A binder to this site on a small secreted protein from leotiomyceta faces a mixed chemical problem: nonpolar side chains lie among charged and polar groups on strands, loops and a helical segment, and covering them means displacing water from their neighbours. The binder here is an antibody Fv. All structures and effects on binding are computed, and none is measured.

Target sequence: MRFFTTTVAIMAGLSASGSAFVIHTYSDEKCEKAVQKDVNIWDSSCADWIDGFKSFKIKTWGGKHQKAYFFAQGGCSSLPGAIDSGYVDSSTHDYKLGECNSYGDTSVNAVNSLAG

Starting design: VH: QVQLPESGPRLVKPSETLSLTCSVSGEDILLALVRWTWIRQHPGKGLEWIGNIRSFGRTQYSPSLKTRLTISIDTSKNQFYLRLNSATAADTAVYYCARHQFILQDLWSLHFVIDVWGQGTTVTVSS VL: DIVMTQSPLSLPVTPGEPASISCRSSQSLLGSSGNSDIDWYLQKPGQSPQLLIYLASNRASGVPDRFSGSGSGTYFTLKISRVEAEDVGVYYCMQQYSLPYTFGQGTKVEIK

A model of the two together, with the target as the first chain:
């Protein structure tokens, strides 16, 4: 199935004018079974998946101190409820460009990104 | 209250491996956003960040130590570990484990701070 | 690596006096949110460091209001409006703007 559900959240007090960062998503834990390429995660928005992904790679860095939050189930609930978080810029190296980031058997079903 | 006692040998010979344990008490080490962190304090140079381990086993290491450094976690013992191979006199320091934790600054931002530090353990590397 | 330079390195004070410590970074710590990514820690004699100030100017929970932080970009100041005996120790600034995270050399505050 090639359909993905992306939900755009409107965040109070922020304009969704900036690109956040770009990823490739995979259905397996080892970045071998690509699901979606060139996924743009927009600043101050919630990207949402029905089937999710178990691993991803960063293709393109976000802006300075852009930070991503990864959620196990759909919807970007509260930020402390994320299962993973890190800067998606080149200066902190919380992730490496093109590196496989695995969640094992856990599926990520929502991602958002906010300026840091 | 969260406490982070460090333990391990206080004297290490040059070329041997420096190994330390941080025992986390007062909370579960499996907190998703926490970065379990090692920091050391040199007698003449002050504080140096070493590295951390976070959710899903991801590690982040100081570039100057990366080739000798392993940080690992054992969730069943509620502990995380520092292993520094090929020790030299330059590794003599007080070693701290620490909790690098978010503060909810407002509804749309988290900031990470080192809010809990262990007591510190002195490791001397000498022949 | 971002170098954090503190001044002075030693600061003898009389109780009740103000104290001021500066920290300069070798490059800007200013993030896209407008905050500068610098925190301040105090290490009291015989103790581990404790957080005082985060994001240049925000007091951590439980920190007395005699402590304040200011600055932006590359130059930052920690002030104690009236030093108390319990404020002695070594003060460190720390950046986490980029890897590796780095600390200043420390400023030892002591009663003269």
């Amino acid at each position: 199935m090639r359909f993905f559900t992306t939900t755009v959240a409107i965040m109070a007090g922020l304009s969704a004018s900036g690109s956040a960062f770009v990823i490739h998503t995979y259905s397996d834990e080892k970045c071998e079974k690509a699901v979606q390429k060139d996924v743009n995660i927009w600043d101050s928005s919630c990207a949402d998946w029905i089937d999710g992904f178990k691993s991803f790679k960063i293709k393109t860095w976000g802006g300075k101190h852009q930070k991503a939050y990864f959620f196990a189930q759909g919807g970007c609930s509260s930020l402390p409820g994320a299962i993973d978080s890190g800067y998606v810029d080149s200066s902190t190296h919380d992730y490496k460009l093109g590196e496989c980031n695995s969640y094992g058997d856990t599926s990520v079903n929502a991602v958002n990104s906010l300026a840091g | 209250q969260v406490q982070l006692p460090e333990s391990g040998p206080r004297l290490v010979k040059p070329s041997e491996t420096l190994s330390l344990t941080c025992s986390v008490s007062g909370e579960d080490i499996l907190l998703a956003l926490v970065r379990w962190t090692w920091i050391r304090q040199h007698p003449g140079k002050g504080l140096e960040w070493i590295g951390n381990i976070r959710s899903f086993g991801r590690t982040q290491y100081s570039p100057s130590l990366k080739t000798r450094l392993t940080i690992s976690i054992d969730t069943s013992k509620n502990q995380f570990y520092l292993r520094l191979n090929s020790a030299t006199a330059a590794d003599t320091a007080v070693y701290y484990c620490a909790r690098h934790q978010f503060i909810l600054q407002d509804l749309w931002s988290l900031h990470f701070v080192i809010d809990v530090w262990g007591q510190g353990t002195t490791v001397t590397v000498s022949s | 690596d971002i170098v954090m330079t503190q001044s002075p390195l030693s600061l003898p004070v009389t109780p009740g006096e103000p104290a001021s410590i500066s920290c300069r970074s070798s490059q800007s710590l200013l993030g896209s949110s407008g905050n500068s990514d610098i925190d301040w820690y105090l290490q009291k004699p015989g103790q581990s460091p404790q957080l005082l100030i985060y994001l240049a100017s925000n007091r951590a929970s439980g920190v007395p209001d005699r402590f304040s932080g200011s600055g932006s970009g590359t130059y930052f100041t920690l002030k104690i409006s009236r030093v108390e005996a319990e404020d002695v120790g070594v003060y460190y600034c720390m950046q986490q703007y980029s890897l590796p995270y780095t600390f200043g050399q420390g400023t030892k505050v002591e009663i003269k």

Residues are numbered sequentially along each chain, not by an antibody convention. Each trial makes a substitution in the template, the best design so far, which is initially the starting design.

Trial 1 makes light-chain p.Tyr97Trp in CDR-L3, where the tyrosine rests against target Lys64 and His65 and forms backbone hydrogen bonds to His65 and Ser91. Predicted binding is essentially unchanged, and the template stays. Tryptophan keeps the interactions with target His65 but not those with Lys64 or Ser91, which may therefore be dispensable.

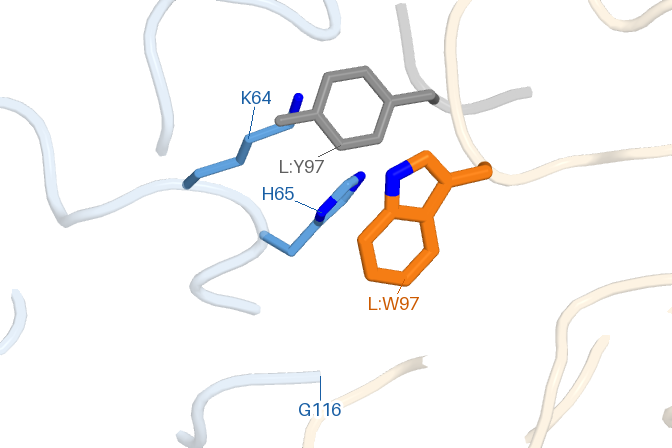
Light-chain p.Tyr97Trp is shown with the old side chain in gray, the new one in orange, and target Lys64, His65 and Gly116 in blue. Dashes in these pictures mark polar contacts in a single prediction; the text follows the consensus of the predictions, so the two can differ.

Trial 2 replaces the same tyrosine with a smaller ring through light-chain p.Tyr97His. The predicted effect is negative. Histidine retains the contacts with target Lys64 and His65 and loses the bond to Ser91. Since tryptophan also loses that bond, the contacts do not explain the decline.

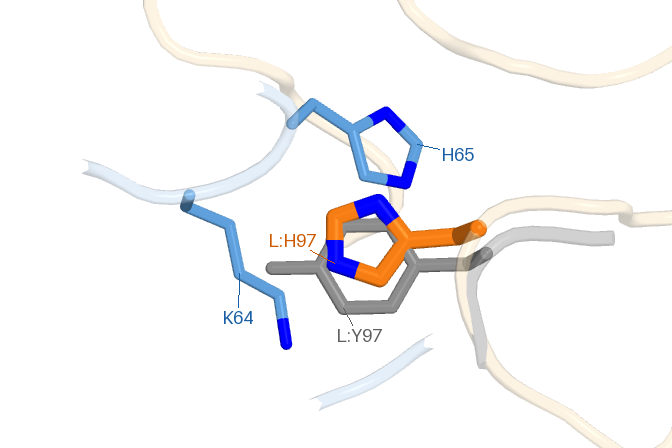
Light-chain p.Tyr97His is shown with target Lys64 and His65.

Trial 3 introduces heavy-chain p.Leu33Tyr in CDR-H1, where the leucine lies against target Pro80, Ala82, Asp84 and Ser85. Predicted binding is much weaker. The variant cannot be placed reliably on the target, so its contacts are unknown, but a long, rigid phenol may not fit the space that leucine occupies.

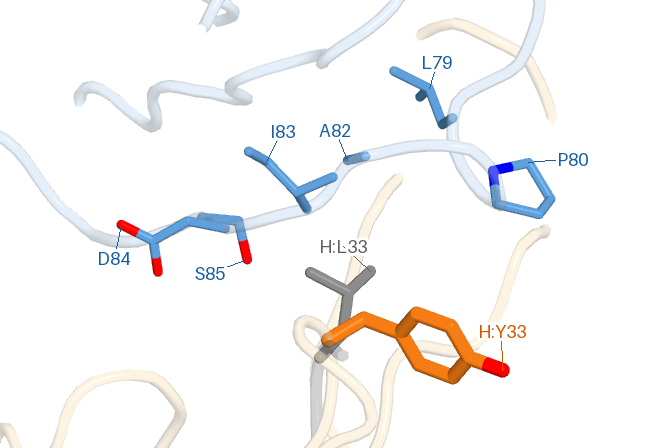
Heavy-chain p.Leu33Tyr is shown with target Pro80, Ala82, Asp84 and Ser85.

Trial 4, heavy-chain p.Leu33Ser, exchanges that leucine for a small polar residue. This is predicted to weaken binding greatly. Again no dependable bound arrangement emerges. Serine is unlikely to crowd the site, so the position appears to depend on leucine's nonpolar surface as well as its shape.

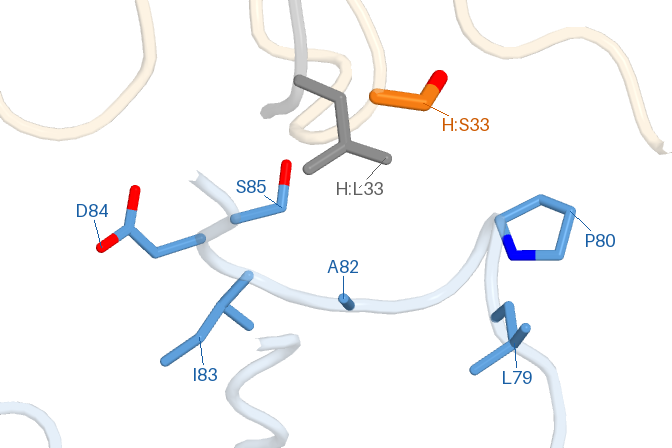
Heavy-chain p.Leu33Ser is shown with target Pro80, Ala82, Asp84 and Ser85.

Trial 5 makes heavy-chain p.Ala32Tyr at the adjacent CDR-H1 position, where alanine touches target Ile83. Predicted binding is stronger, and the variant becomes the template. Tyrosine contacts the same isoleucine, and its flat ring probably covers that branched hydrocarbon better than a methyl group does.

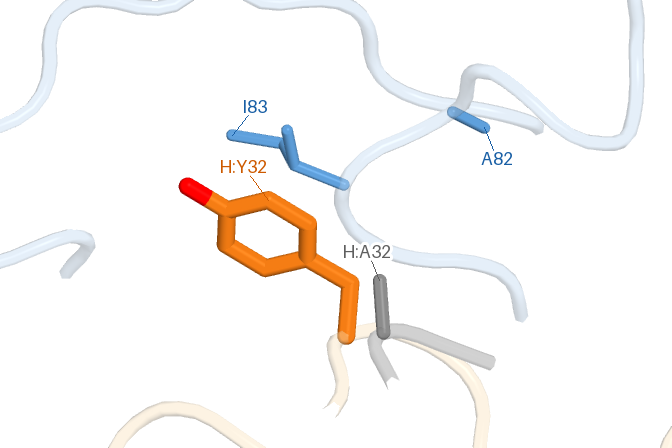
Heavy-chain p.Ala32Tyr is shown with target Ala82 and Ile83.

Trial 6 tests heavy-chain p.Leu33Phe in the new template, whose leucine contacts target Pro80, Ala82 and Asp84. The predicted effect is strongly negative. Phenylalanine touches target Ala82, Asp84 and Ser85 but not Pro80, which also loses contact with heavy-chain Leu104 and Leu110. The ring plausibly disturbs the packing around this proline, suggesting that hydrophobicity without the matching shape is insufficient.

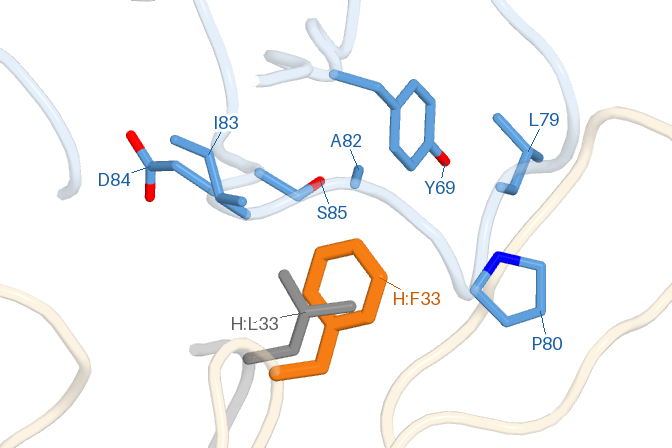
Heavy-chain p.Leu33Phe is shown with target Pro80, Ala82, Asp84 and Ser85.

Trial 7, light-chain p.Ser32Ala, alters a CDR-L1 serine that hydrogen-bonds to the backbone of target Gly116. Predicted binding stays about level, and the substitution is not kept. Alanine bonds to that glycine through its own backbone, which may make the hydroxyl unnecessary, although some other light-chain contacts disappear.

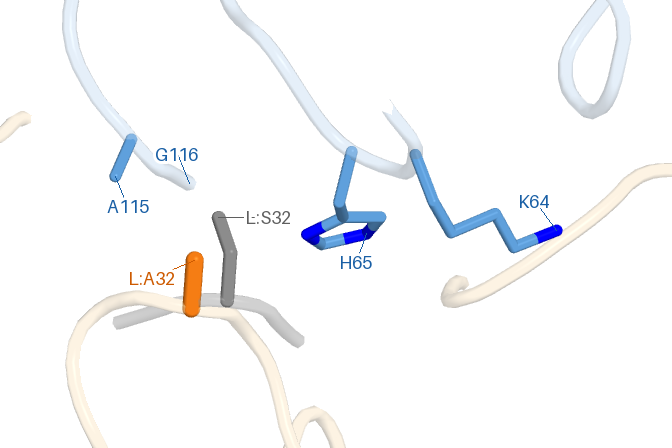
Light-chain p.Ser32Ala is shown with target Lys64, His65, Ala115 and Gly116.

Trial 8 makes light-chain p.Tyr97Asn, replacing the tyrosine that contacts target Lys64, His65 and Ser91. The predicted effect is neutral, leaving the template as it is. Asparagine hydrogen-bonds to target His65, and light-chain Tyr101 gains contact with target His93. These interactions may offset the lost ring packing.

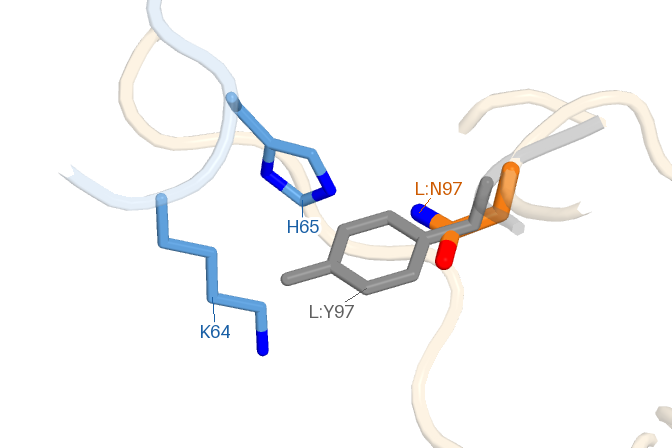
Light-chain p.Tyr97Asn is shown with target Lys64 and His65.

Trial 9 applies heavy-chain p.Tyr32Arg to the tyrosine lying against target Ile83. The substitution is predicted to weaken binding. Arginine still reaches the isoleucine, but a flexible, charged chain is probably a poorer partner for it than an aromatic face.

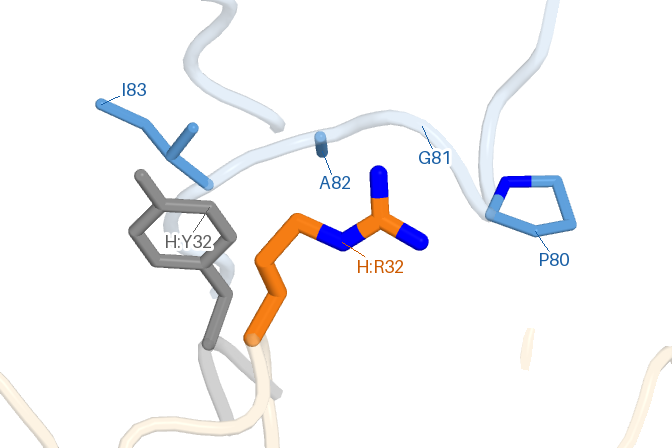
Heavy-chain p.Tyr32Arg is shown with target Pro80, Gly81, Ala82 and Ile83.

Trial 10, light-chain p.Asp37Gly, removes a CDR-L1 side chain that sits against target His65. Predicted binding is far weaker. Glycine makes no persistent target contact, and the losses extend to the salt bridge between heavy-chain Arg54 and target Asp84. The missing side chain and added flexibility may shift how the whole Fv is seated.

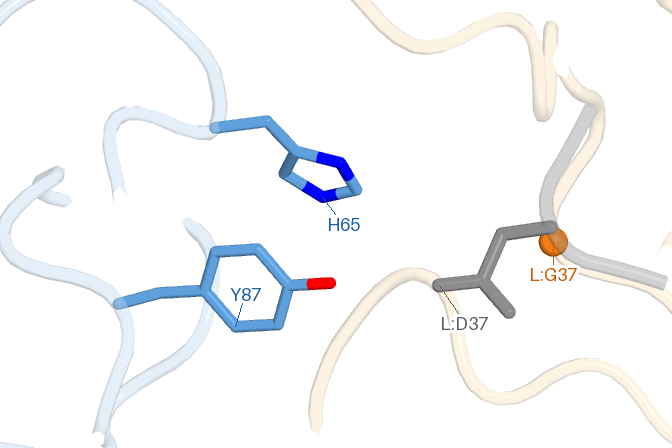
Light-chain p.Asp37Gly is shown with target His65 and Tyr87.

Trial 11 repeats light-chain p.Tyr97Trp, now with heavy-chain Tyr32 present; the replaced tyrosine contacts target Lys64, His65 and Serine 91's region of the neighbouring loop. There is no appreciable change in predicted binding, and the template is retained. Tryptophan again engages target His65, while light-chain Ser33 loses its contacts with target Gly116, suggesting that this edge tolerates rearrangement.

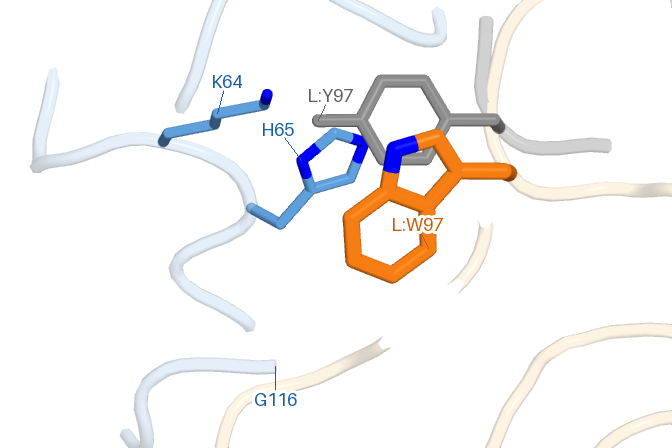
Light-chain p.Tyr97Trp is shown with target Lys64, His65 and Gly116.

Trial 12 introduces heavy-chain p.Phe56Ala in CDR-H2, where the phenylalanine contacts target Ile83 and Tyr103. The predicted effect is large and negative. Alanine touches only the tyrosine, and heavy-chain Arg58 and Gln60 lose hydrogen bonds to the target backbone. The ring likely buries nonpolar surface that a methyl group cannot cover.

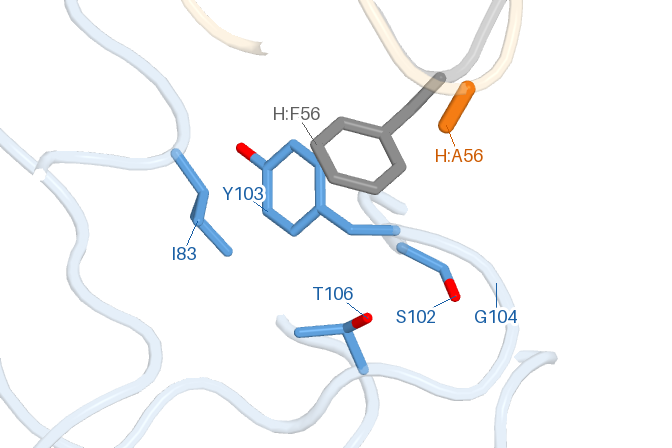
Heavy-chain p.Phe56Ala is shown with target Ile83, Ser102 and Tyr103.

Trial 13, heavy-chain p.Phe102Tyr, adds a hydroxyl to a CDR-H3 ring resting on target Pro80. Predicted binding is about the same, so phenylalanine remains. Tyrosine preserves the proline contact, and its hydroxyl apparently finds no useful partner.

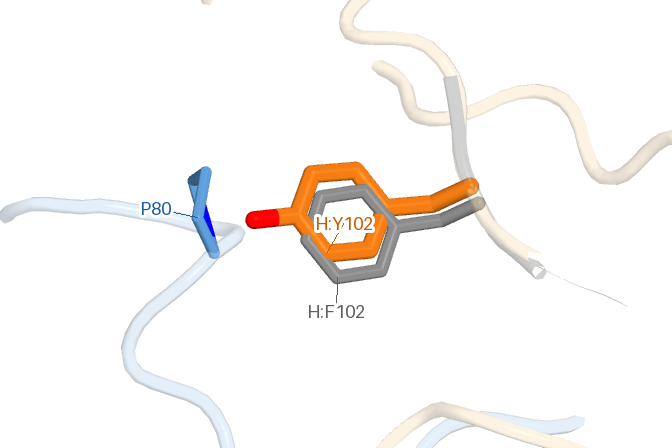
Heavy-chain p.Phe102Tyr is shown with target Pro80.

Trial 14 makes heavy-chain p.Gln60Glu in CDR-H2, where glutamine hydrogen-bonds to target Asp94 and the backbone of target Thr92. This is predicted to strengthen binding greatly, and the variant becomes the template. Glutamate only grazes target Asp94, which loses its bonds to heavy-chain Arg35 and Arg54, and heavy-chain Phe56 leaves target Ile83. Meanwhile, new hydrogen bonds join heavy-chain Tyr32 to target Thr106, and heavy-chain Arg58 to target Asn101 and Tyr103. The glutamate's own contact does not explain the gain; repulsion between the carboxylates may nudge the interface into a more favorable arrangement.

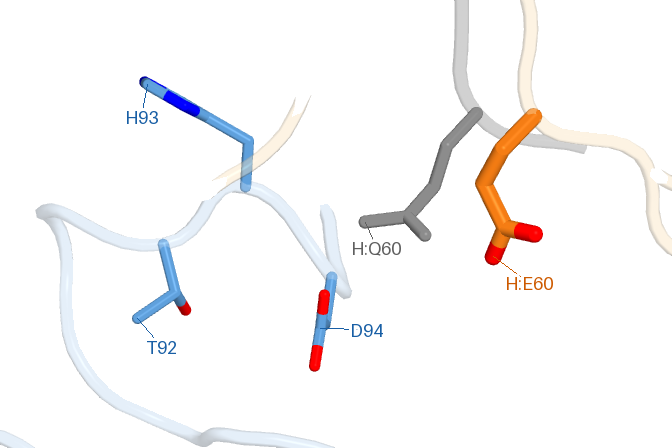
Heavy-chain p.Gln60Glu is shown with target Thr92, His93 and Asp94.

The best design carries heavy-chain p.Ala32Tyr and p.Gln60Glu. Its predicted binding is much stronger than that of the starting design, and its interface is modelled with confidence.

Final design: VH: QVQLPESGPRLVKPSETLSLTCSVSGEDILLYLVRWTWIRQHPGKGLEWIGNIRSFGRTEYSPSLKTRLTISIDTSKNQFYLRLNSATAADTAVYYCARHQFILQDLWSLHFVIDVWGQGTTVTVSS VL: DIVMTQSPLSLPVTPGEPASISCRSSQSLLGSSGNSDIDWYLQKPGQSPQLLIYLASNRASGVPDRFSGSGSGTYFTLKISRVEAEDVGVYYCMQQYSLPYTFGQGTKVEIK

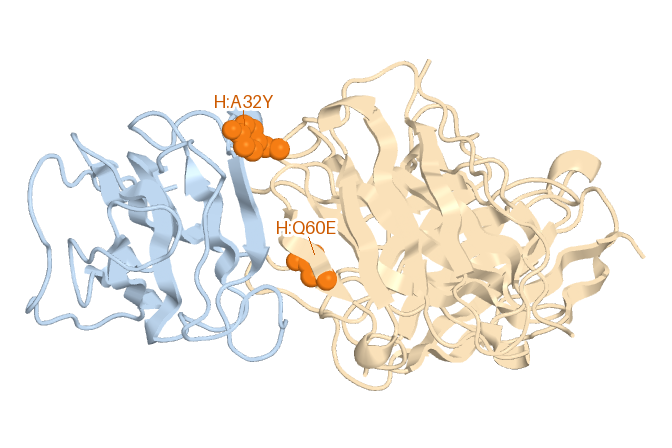
The final complex is shown with the target in pale blue, the binder in pale orange, and the side chains from heavy-chain p.Ala32Tyr and p.Gln60Glu as orange spheres.

Against this target, the predictions favor closely fitted nonpolar packing over Pro80, Ile83 and Tyr103. On the heavy chain, this means leucine at position 33, tyrosine at 32, phenylalanine at 56, and either phenylalanine or tyrosine at 102. They also favor glutamate over glutamine at heavy-chain position 60, probably for an indirect reason. Heavy-chain Arg54 and Arg58 form salt bridges with target Asp84 in the final model, although no trial tests them.

On the light chain, the predictions favor keeping Asp37, which ends up hydrogen-bonded to target Tyr87. Light-chain position 32 accepts alanine, and position 97 accepts tryptophan or asparagine, all without gain. The substitutions predicted to cost most are an aromatic residue or serine at heavy-chain 33, alanine at heavy-chain 56, and glycine at light-chain 37; arginine at heavy-chain 32 and histidine at light-chain 97 are also disfavored.